Researcher: The target is a phage baseplate plug family protein from Telmatospirillum sp. J64-1.

Target sequence: MSFYDIPLSGLPESFTIRLGGQDYRLTLRWCDAPEGGWLLDLAEAEGATLAAGLPLLPGVDLLAGHAHLGVGGKLWCHSPGGLPPGPGDLGTSAQLIFETDDEEDMP

Starting minibinder sequence: RRLKPFSPEDTRLMKRAYRNYKQGKPNEEDFEKLLEESLNDDELDILLAIMLSRIDPEKAKKFEEKYGDNPEEFLKLLQ

Backbone model:
């Protein structure tokens, strides 16, 4: 397995990035509601939505339950104190991390 | 936008320590070597949090809540 930081602007944004040999569009948006927070949308580079409204929660693979998409890795949120990142935390105190699938972790 | 890779050395050291731990043989020496040889303390903290989450999500949460950049406390959570 290898680990990569996904650089973030810290603001709501949409960008294309290559994950596991395939291009995707990631969208970071803030949901200003009591149960809200930072949300991640995953789409094909051409715009077709693959998964939407994935909450940025530390300690879990954000793509868990979406293995059928074949992204080729895990997506982690790291945030101090193990708390969901606040509105100003992305790209500063909180990070989005891509972990590649590793042949050693397979059979 | 482009992925920014973590240090291969930090990743390799963490993978070795995690593999030994996952095989039921936690070894303080593996993590001590990681602490001594790590090239980037921020990457070390991230890698420790992720690997602990794969072992025990509740311990990983406690690690982040209490210790931040304190890898010695990670070793206590493995006990």
């Amino acid at each position: 397995m290898s680990f990569y930081d996904i650089p973030l602007s810290g603001l709501p944004e949409s960008f294309t990035i290559r994950l596991g040999g395939q291009d995707y569009r990631l969208t970071l948006r803030w949901c200003d509601a009591p149960e809200g927070g930072w949300l991640l949308d995953l789409a094909e580079a051409e715009g077709a939505t693959l998964a939407a409204g994935l909450p940025l929660l530390p300690g879990v693979d954000l793509l868990a339950g979406h293995a059928h998409l074949g992204v080729g890795g895990k997506l982690w949120c790291h945030s101090p104190g193990g708390l969901p990142p606040g509105p100003g935390d992305l790209g500063t105190s909180a990070q989005l991390i891509f972990e590649t699938d590793d042949e050693e972790d397979m059979p | 936008r482009r992925l920014k890779p973590f240090s291969p050395e930090d990743t390799r050291l963490m993978k070795r320590a995690y593999r030994n731990y996952k095989q039921g043989k936690p070894n303080e020496e593996d993590f001590e070597k990681l602490l001594e040889e790590s090239l980037n303390d921020d990457e070390l903290d991230i890698l420790l949090a992720i690997m602990l989450s794969r072992i025990d999500p509740e311990k990983a949460k406690k690690f982040e809540e209490k210790y931040g950049d304190n890898p010695e406390e990670f070793l206590k959570l493995l006990q």

All binding outcomes and structures here come from computation, and none from measurement.

The first trial makes two substitutions in the binder, R1K at the tip of its N-terminal loop and A49V in helix 3. What happens?

Modeller: The calculation has no real preference, so the parent sequence stays. Like arginine, Lys1 forms a salt bridge with the target's Glu13, rests against its Phe15 and hydrogen-bonds to the backbone of its Pro7 and Thr16. Another long, positive side chain apparently serves here. Val49, like alanine, only grazes the target's His78.

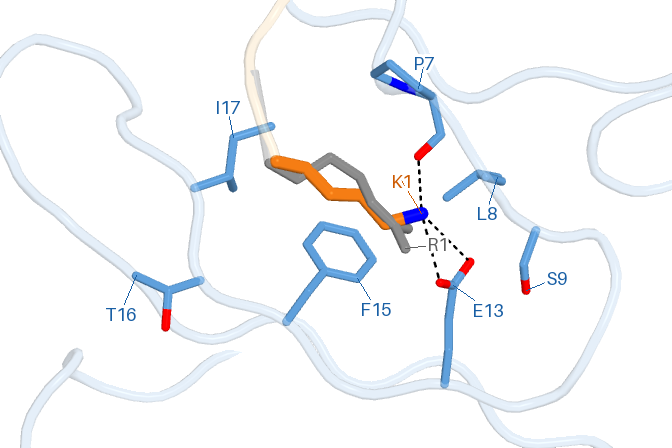
R1K near the target's Pro7, Glu13 and Phe15, with the old side chain gray, the new one orange and target residues blue. The close-ups each come from a single predicted structure, whose polar contacts are dashed; the discussion ignores those that don't recur across predictions.

Researcher: What about E64D, in helix 4?

Modeller: It is neither favored nor disfavored, and is not kept. The shorter Asp64 loses the hydrogen bond to the target's His78 but makes one to the backbone of Gly82, staying against that glycine loop. The binder's Glu65 also comes to touch the target's Gly81. Keeping the charge and exchanging hydrogen bonds may explain the tie.

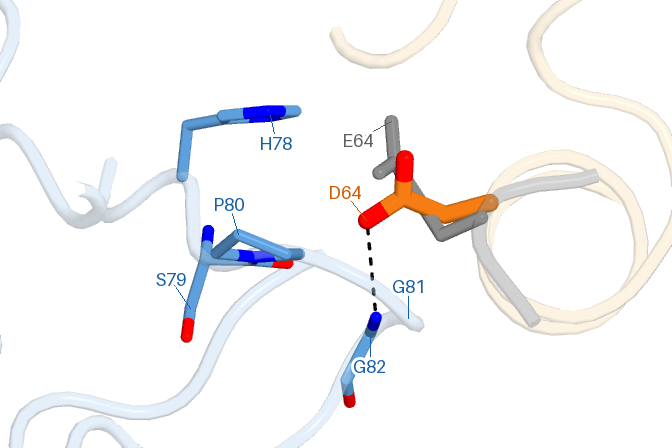
E64D beside the target's His78, Gly81 and Gly82.

Researcher: And R2A, in the N-terminal loop?

Modeller: The calculation is indifferent, and the parent sequence stands. The binder's Arg2 only brushes the target's Asp5, Pro7 and Ile17, and alanine just brushes Pro7, so there seems little to lose.

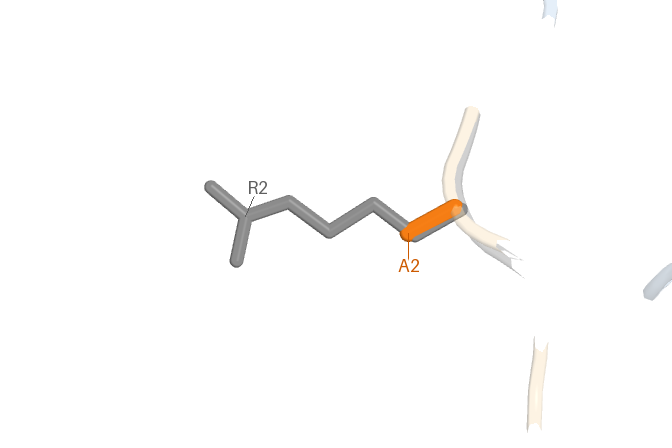
R2A, with no target residue close enough to draw.

Researcher: Next, L3V in that loop comes with R54K in helix 3.

Modeller: This pair is favored by the calculation and becomes the parent sequence. The binder's Leu3 lies among the target's Tyr4, Ile6, Ile17, Leu19 and Phe98, whereas valine reaches only Tyr4 and Ile17. Lys54 keeps arginine's contact with the target's Trp76 and salt bridge to Glu99, and gives up Met1 and Asp105. It also no longer sits close to the target's positive Lys74 in this model. Less repulsion might help, but the contacts are mostly losses, and neither substitution can be credited alone.

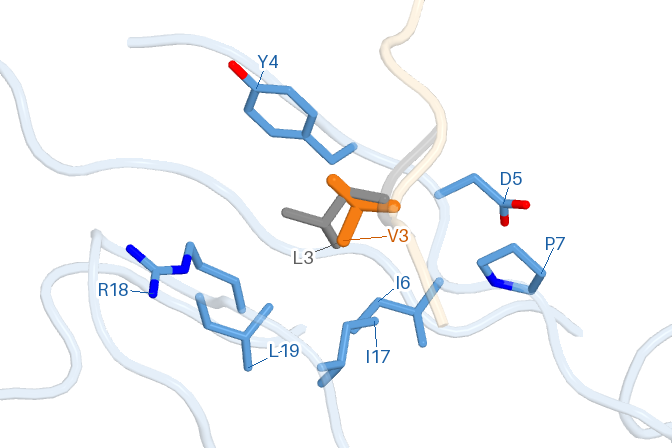
L3V among the target's Tyr4, Ile6, Ile17 and Leu19.

Researcher: What does K66G do, in the loop after helix 4?

Modeller: The calculation favors it, so Gly66 is carried forward. Neither lysine nor glycine has a lasting contact with the target, so the contacts do not explain the gain. Glycine allows unusual backbone angles, which could suit this loop.

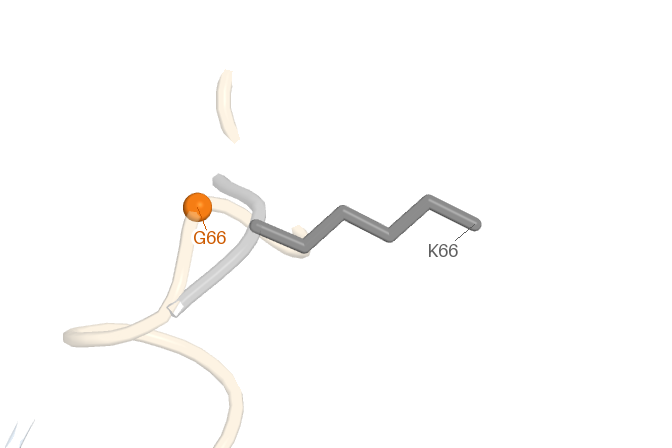
K66G, with no target residue within drawing range.

Researcher: Suppose R1K is combined with F6K, also in the N-terminal loop.

Modeller: That is strongly disfavored and is dropped. The model cannot place the binder reliably, so there are no new contacts to read. In the parent sequence, Phe6 lies against the target's Phe3, Tyr4, Asp5 and Ile97 and forms a backbone hydrogen bond with Phe3. Since R1K is tolerated in the first trial, the likelier cause is putting a charge in place of that ring on a largely hydrophobic surface.

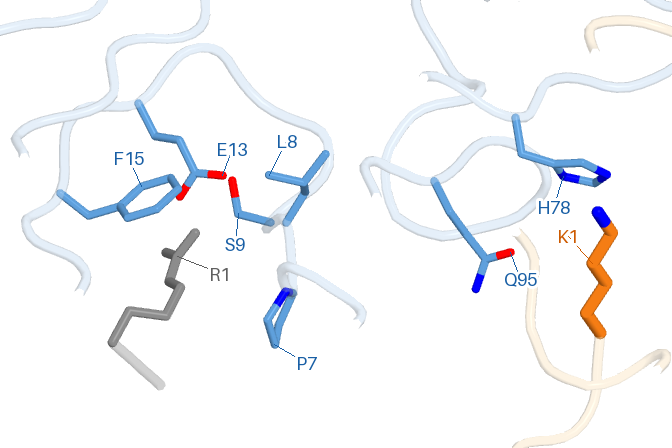
R1K laid onto the earlier design's pose, with target residues including Pro7, Glu13 and Phe15.

Researcher: How about V3D together with I50D, in helix 3?

Modeller: The calculation disfavors them heavily, and the parent sequence is retained. No dependable binding arrangement emerges. Val3 normally touches the target's Tyr4 and Ile17, and Ile50 its Phe3, Trp76 and Ile97. Burying a carboxylate against such groups strips away its water without supplying a partner, so either substitution could be responsible.

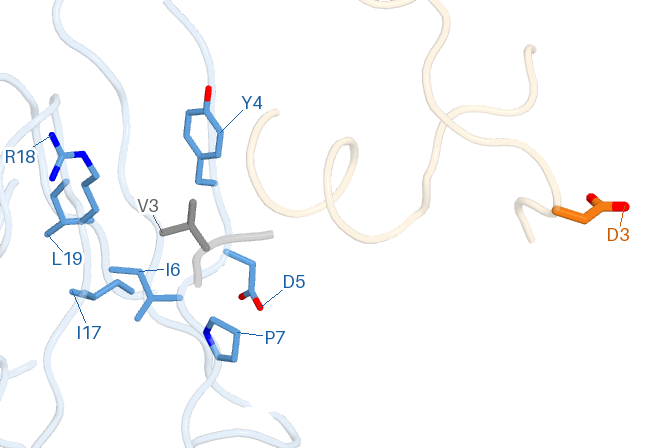
V3D laid onto the earlier design's pose, near the target's Tyr4, Ile6 and Ile17.

Researcher: What of R1Q with E65G, in helix 4?

Modeller: They are disfavored by the calculation and not adopted. Neutral Gln1 holds none of arginine's contacts, including the salt bridge to the target's Glu13. Gly65 loses touch with the target's Gly81, while the binder's neighboring Glu64 loses its hydrogen bond to His78 and its contact with Gly82. Separate parts of the interface loosen, and the blame cannot be divided.

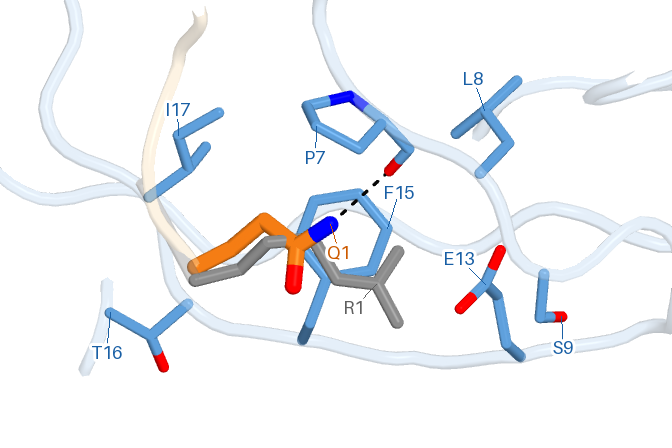
R1Q near the target's Pro7, Glu13, Phe15 and Thr16.

Researcher: Now V3L, along with L34M in helix 2.

Modeller: The calculation favors this combination, which becomes the parent sequence. Restored Leu3 reaches the target's Ile6, Leu19 and Phe98 again, in addition to Tyr4 and Ile17. The binder's Tyr18 also settles against the target's Met1. Position 34 makes no persistent target contact with either side chain. Fuller filling of the hydrophobic pocket is the natural reading, though an indirect effect of Met34 is possible.

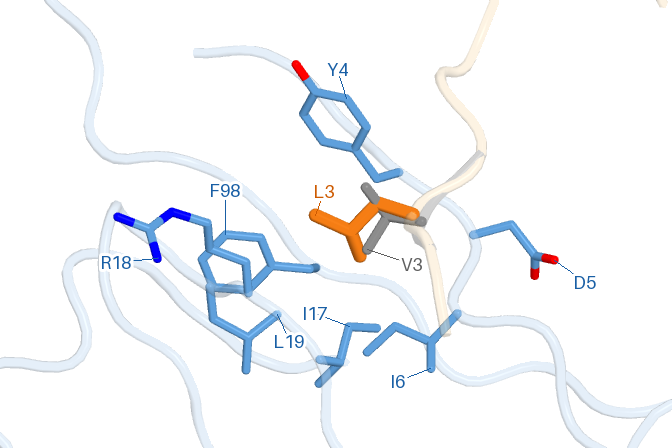
V3L among the target's Tyr4, Ile6, Ile17, Leu19 and Phe98.

Researcher: What does K4R do by itself, in the N-terminal loop?

Modeller: It leaves the calculation essentially unmoved and is not kept. Arg4 preserves the backbone hydrogen bond with the target's Asp5 and trades lysine's contact with Pro7 for contact and a salt bridge with Asp5. That bridge brings no evident gain, perhaps because water competes for both charges.

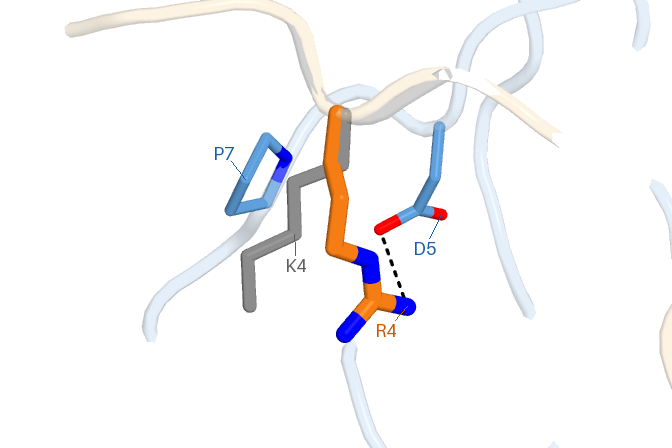
K4R beside the target's Asp5 and Pro7.

Researcher: And K4R with E64N?

Modeller: This version is strongly disfavored, so the parent sequence stays. Arg4 again bridges to the target's Asp5, here keeping the Pro7 contact. Asn64 loses the target's His78 and Gly81 and touches only Gly82. As K4R alone is neutral, E64N is the probable cause. Aspartate is similar in size and also gives up the His78 bond, yet is tolerated in an earlier parent sequence, which suggests that the negative charge matters.

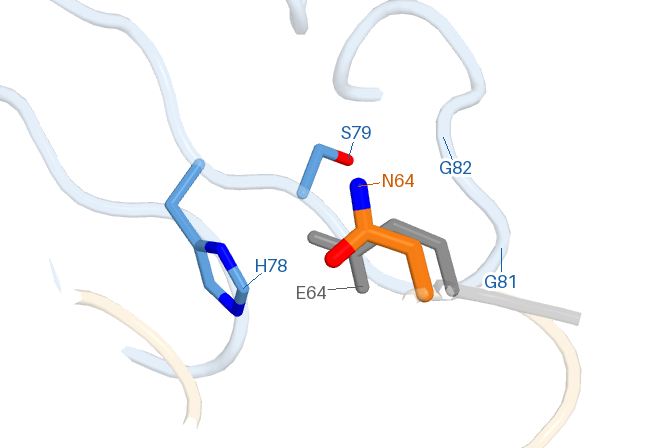
E64N near the target's His78, Gly81 and Gly82.

Researcher: What if E64N is paired with D42K, in helix 3?

Modeller: Again the calculation strongly disfavors the pair, and it is discarded. Where Asp42 has no stable contact, lysine touches the target's Gln95 and hydrogen-bonds to its Ser93 backbone. The binder's Ser53 also gains a bond to the target's Gly59 backbone. However, Asn64 retains only Gly82, the binder's Thr11 leaves the target's Phe3, and its Ile50 leaves the target's Ile97. The new polar contacts apparently cannot make up for these losses.

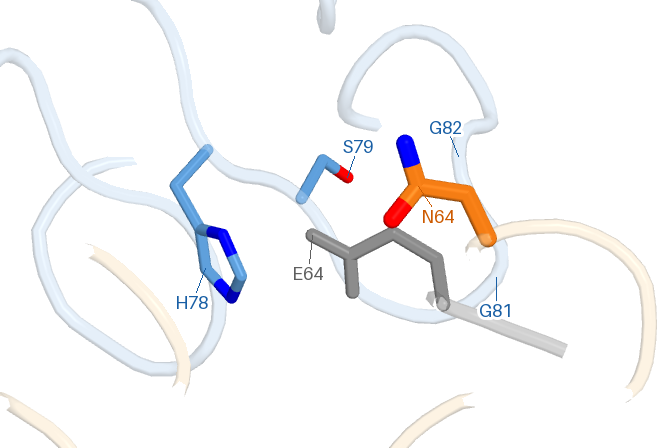
E64N with the target's His78, Ser79, Gly81 and Gly82.

Researcher: How does K4R fare with M14E, in helix 1?

Modeller: It is disfavored by a wide margin, and neither substitution is kept. Arg4 holds only its backbone bond to the target's Asp5. Glu14 still touches the target's Phe3, as methionine does, but brings a charge to that aromatic ring. Given the neutral result for K4R alone, this mismatch is the likely problem. The binder's Lys54 moves away from the target's Lys74, without rescuing the design.

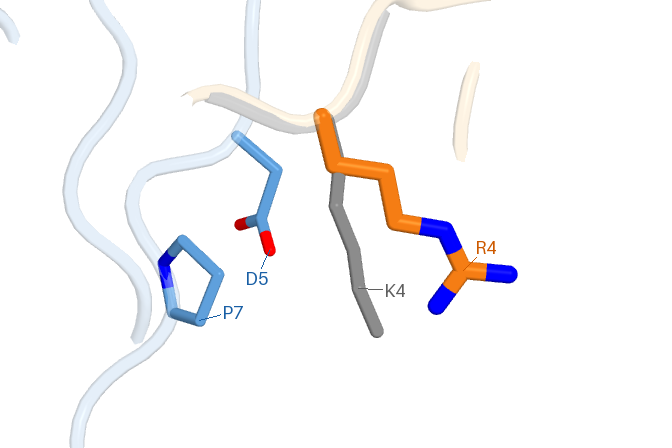
K4R near the target's Asp5 and Pro7.

Researcher: And K4R with A49T, in helix 3?

Modeller: The calculation rates this about level with the parent sequence, which remains. Arg4 bridges to the target's Asp5 and loses Pro7. Thr49 makes firmer contact with the target's His78 than alanine does, to no apparent benefit. Together with the earlier valine, this suggests that position 49 accepts various small side chains.

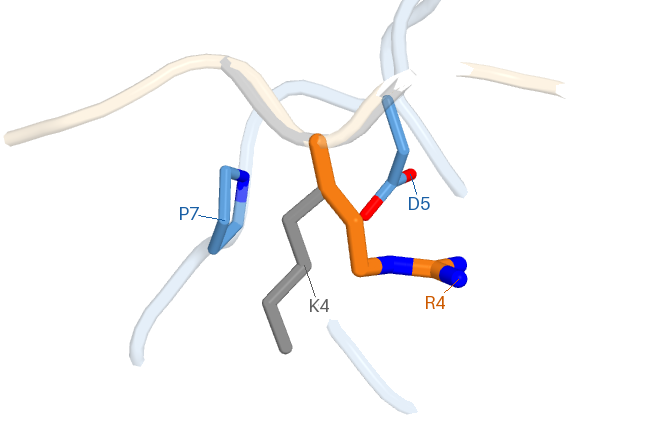
K4R alongside the target's Asp5 and Pro7.

Researcher: What about S7A, in the N-terminal loop, with E64N?

Modeller: The pair is sharply disfavored by the calculation and set aside. Neither serine nor alanine at position 7 engages the target consistently. Asn64 again keeps only the target's Gly82, and the binder's Ile46 loses the target's Ile97. Elsewhere, the binder's Ser53 bonds to the target's Gly59 backbone and its Lys54 leaves the target's Lys74. Similar setbacks with different partners strengthen the case against E64N.

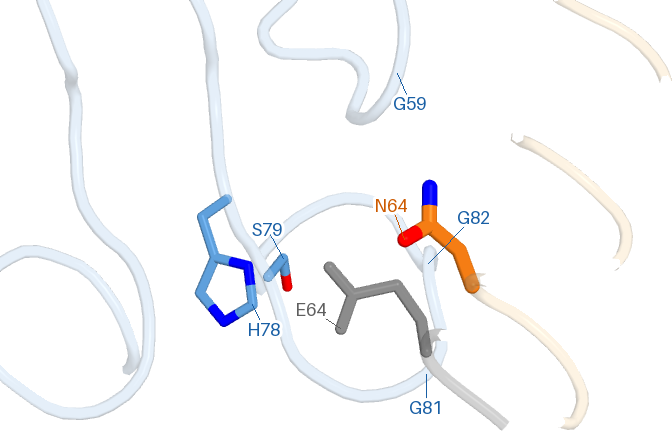
E64N with the target's Gly59, His78, Gly81 and Gly82.

Researcher: Within helix 3, what do I46A and S53V do?

Modeller: The calculation disfavors them strongly, leaving the parent sequence in place. Ala46 still touches the target's His78 but falls short of Ile97, while Val53 keeps serine's contacts with Gly59 and Trp76. The binder's Met14 gains the target's Met1, but its Thr11, Lys54 and Glu64 lose the target's Phe3, Trp76 and His78, respectively. A gap at position 46 or crowding at 53 could be unseating the helix.

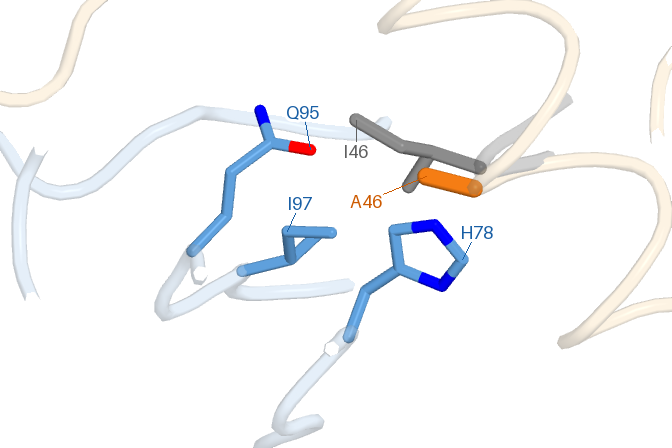
I46A near the target's His78, Gln95 and Ile97.

Researcher: And I46A with S53R?

Modeller: This too is heavily disfavored and not kept. The binder's position on the target becomes uncertain. Alanine removes much of the side chain that meets the target's His78 and Ile97, and arginine brings bulk and charge to where serine fits against its Gly59 and Trp76. I46A is common to both trials, but so is a larger residue at 53, so the causes remain entangled.

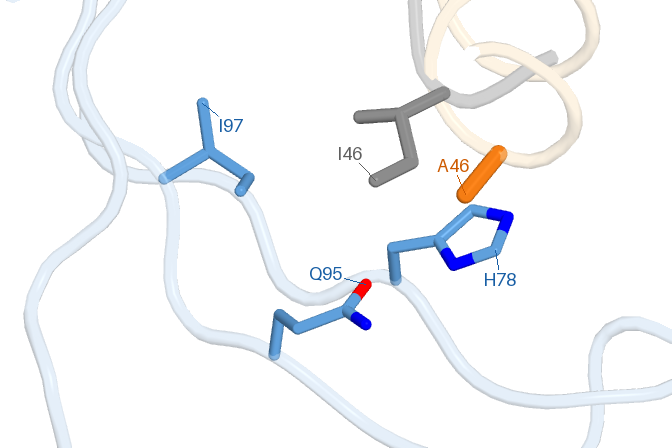
I46A laid onto the earlier design's pose, beside the target's His78, Gln95 and Ile97.

Researcher: What does R1Y do?

Modeller: On its own it is strongly disfavored by the calculation, so Arg1 stays. Tyrosine still lies against the target's Phe15 but loses the Glu13 salt bridge and the backbone bonds with Pro7 and Thr16. The binder's Tyr18 also leaves the target's Met1. With lysine tolerated and glutamine part of a disfavored pair, position 1 appears to need a positive charge.

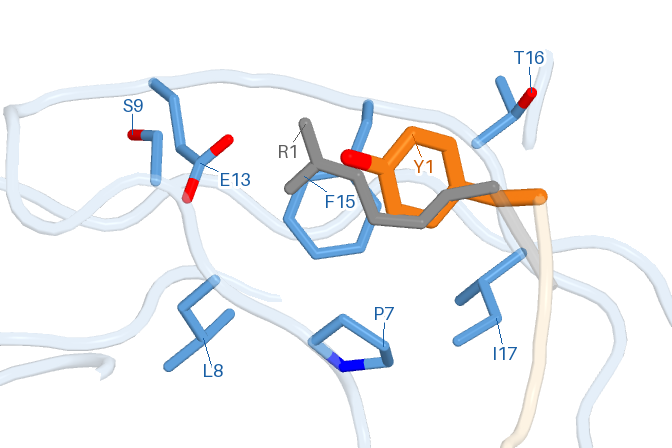
R1Y near the target's Pro7, Glu13, Phe15 and Thr16.

Researcher: What about F6I with M14W?

Modeller: The calculation disfavors these by a large margin, and the parent sequence is unchanged. Ile6 keeps the backbone bond to the target's Phe3 and touches Phe3 and Tyr4, but no longer reaches Asp5 or Ile97. Trp14 contacts the target's Phe3, as methionine does. Both are hydrophobic, so shape may be the issue, with too little reach at 6, too much bulk at 14, or both.

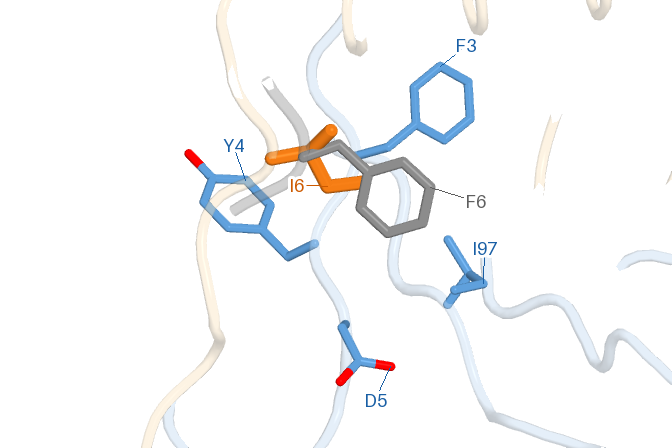
F6I among the target's Phe3, Tyr4, Asp5 and Ile97.

Researcher: Which design is best overall, and what does this target want from a binder?

Modeller: The best carries L34M, R54K and K66G, with position 3 back at leucine. It is strongly favored by the calculation over the start, and its interface is predicted with confidence.

Final sequence: RRLKPFSPEDTRLMKRAYRNYKQGKPNEEDFEKMLEESLNDDELDILLAIMLSKIDPEKAKKFEEGYGDNPEEFLKLLQ

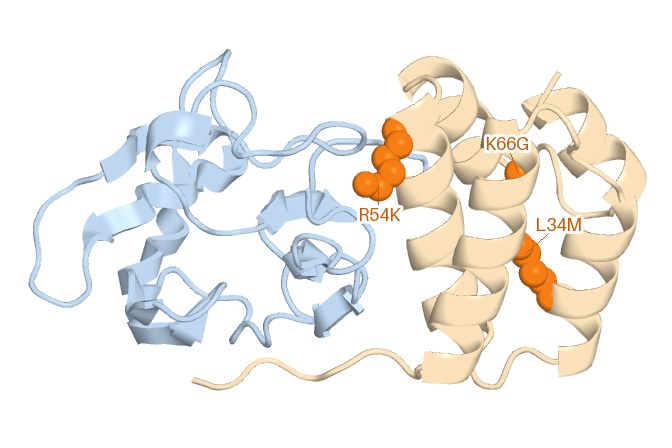
The final complex, with the target pale blue, the binder pale orange and side chains that differ from the start as orange spheres.

The predictions favor an N-terminal loop that forms backbone hydrogen bonds with the target's Phe3 and Asp5. Along it, they favor arginine or lysine at binder position 1 for the target's Glu13, leucine at 3 for the pocket around its Ile17 and Phe98, and phenylalanine at 6 to span its Phe3 and Ile97.

The binder's Met14, Ile46, Leu47 and Ile50 supply hydrophobic cover for the target surface formed by Phe3, Trp76, His78 and Ile97. Beside them, the favored design has a small serine at 53, lysine at 54 facing the target's Glu99, and an acidic residue at 64 near the target's His78 and glycine loop. Gly66, and possibly Met34, seem to help indirectly, while binder positions 2, 4 and 49 tolerate the changes tried.

The predictions argue against removing the charge at binder positions 1 or 64, putting charges on the hydrophobic contacts at 3, 6, 14 or 50, and shrinking 6 or 46 while enlarging 14 or 53, though most of these warnings rest on paired substitutions. An extra salt bridge or hydrogen bond at the margin does not by itself improve predicted binding.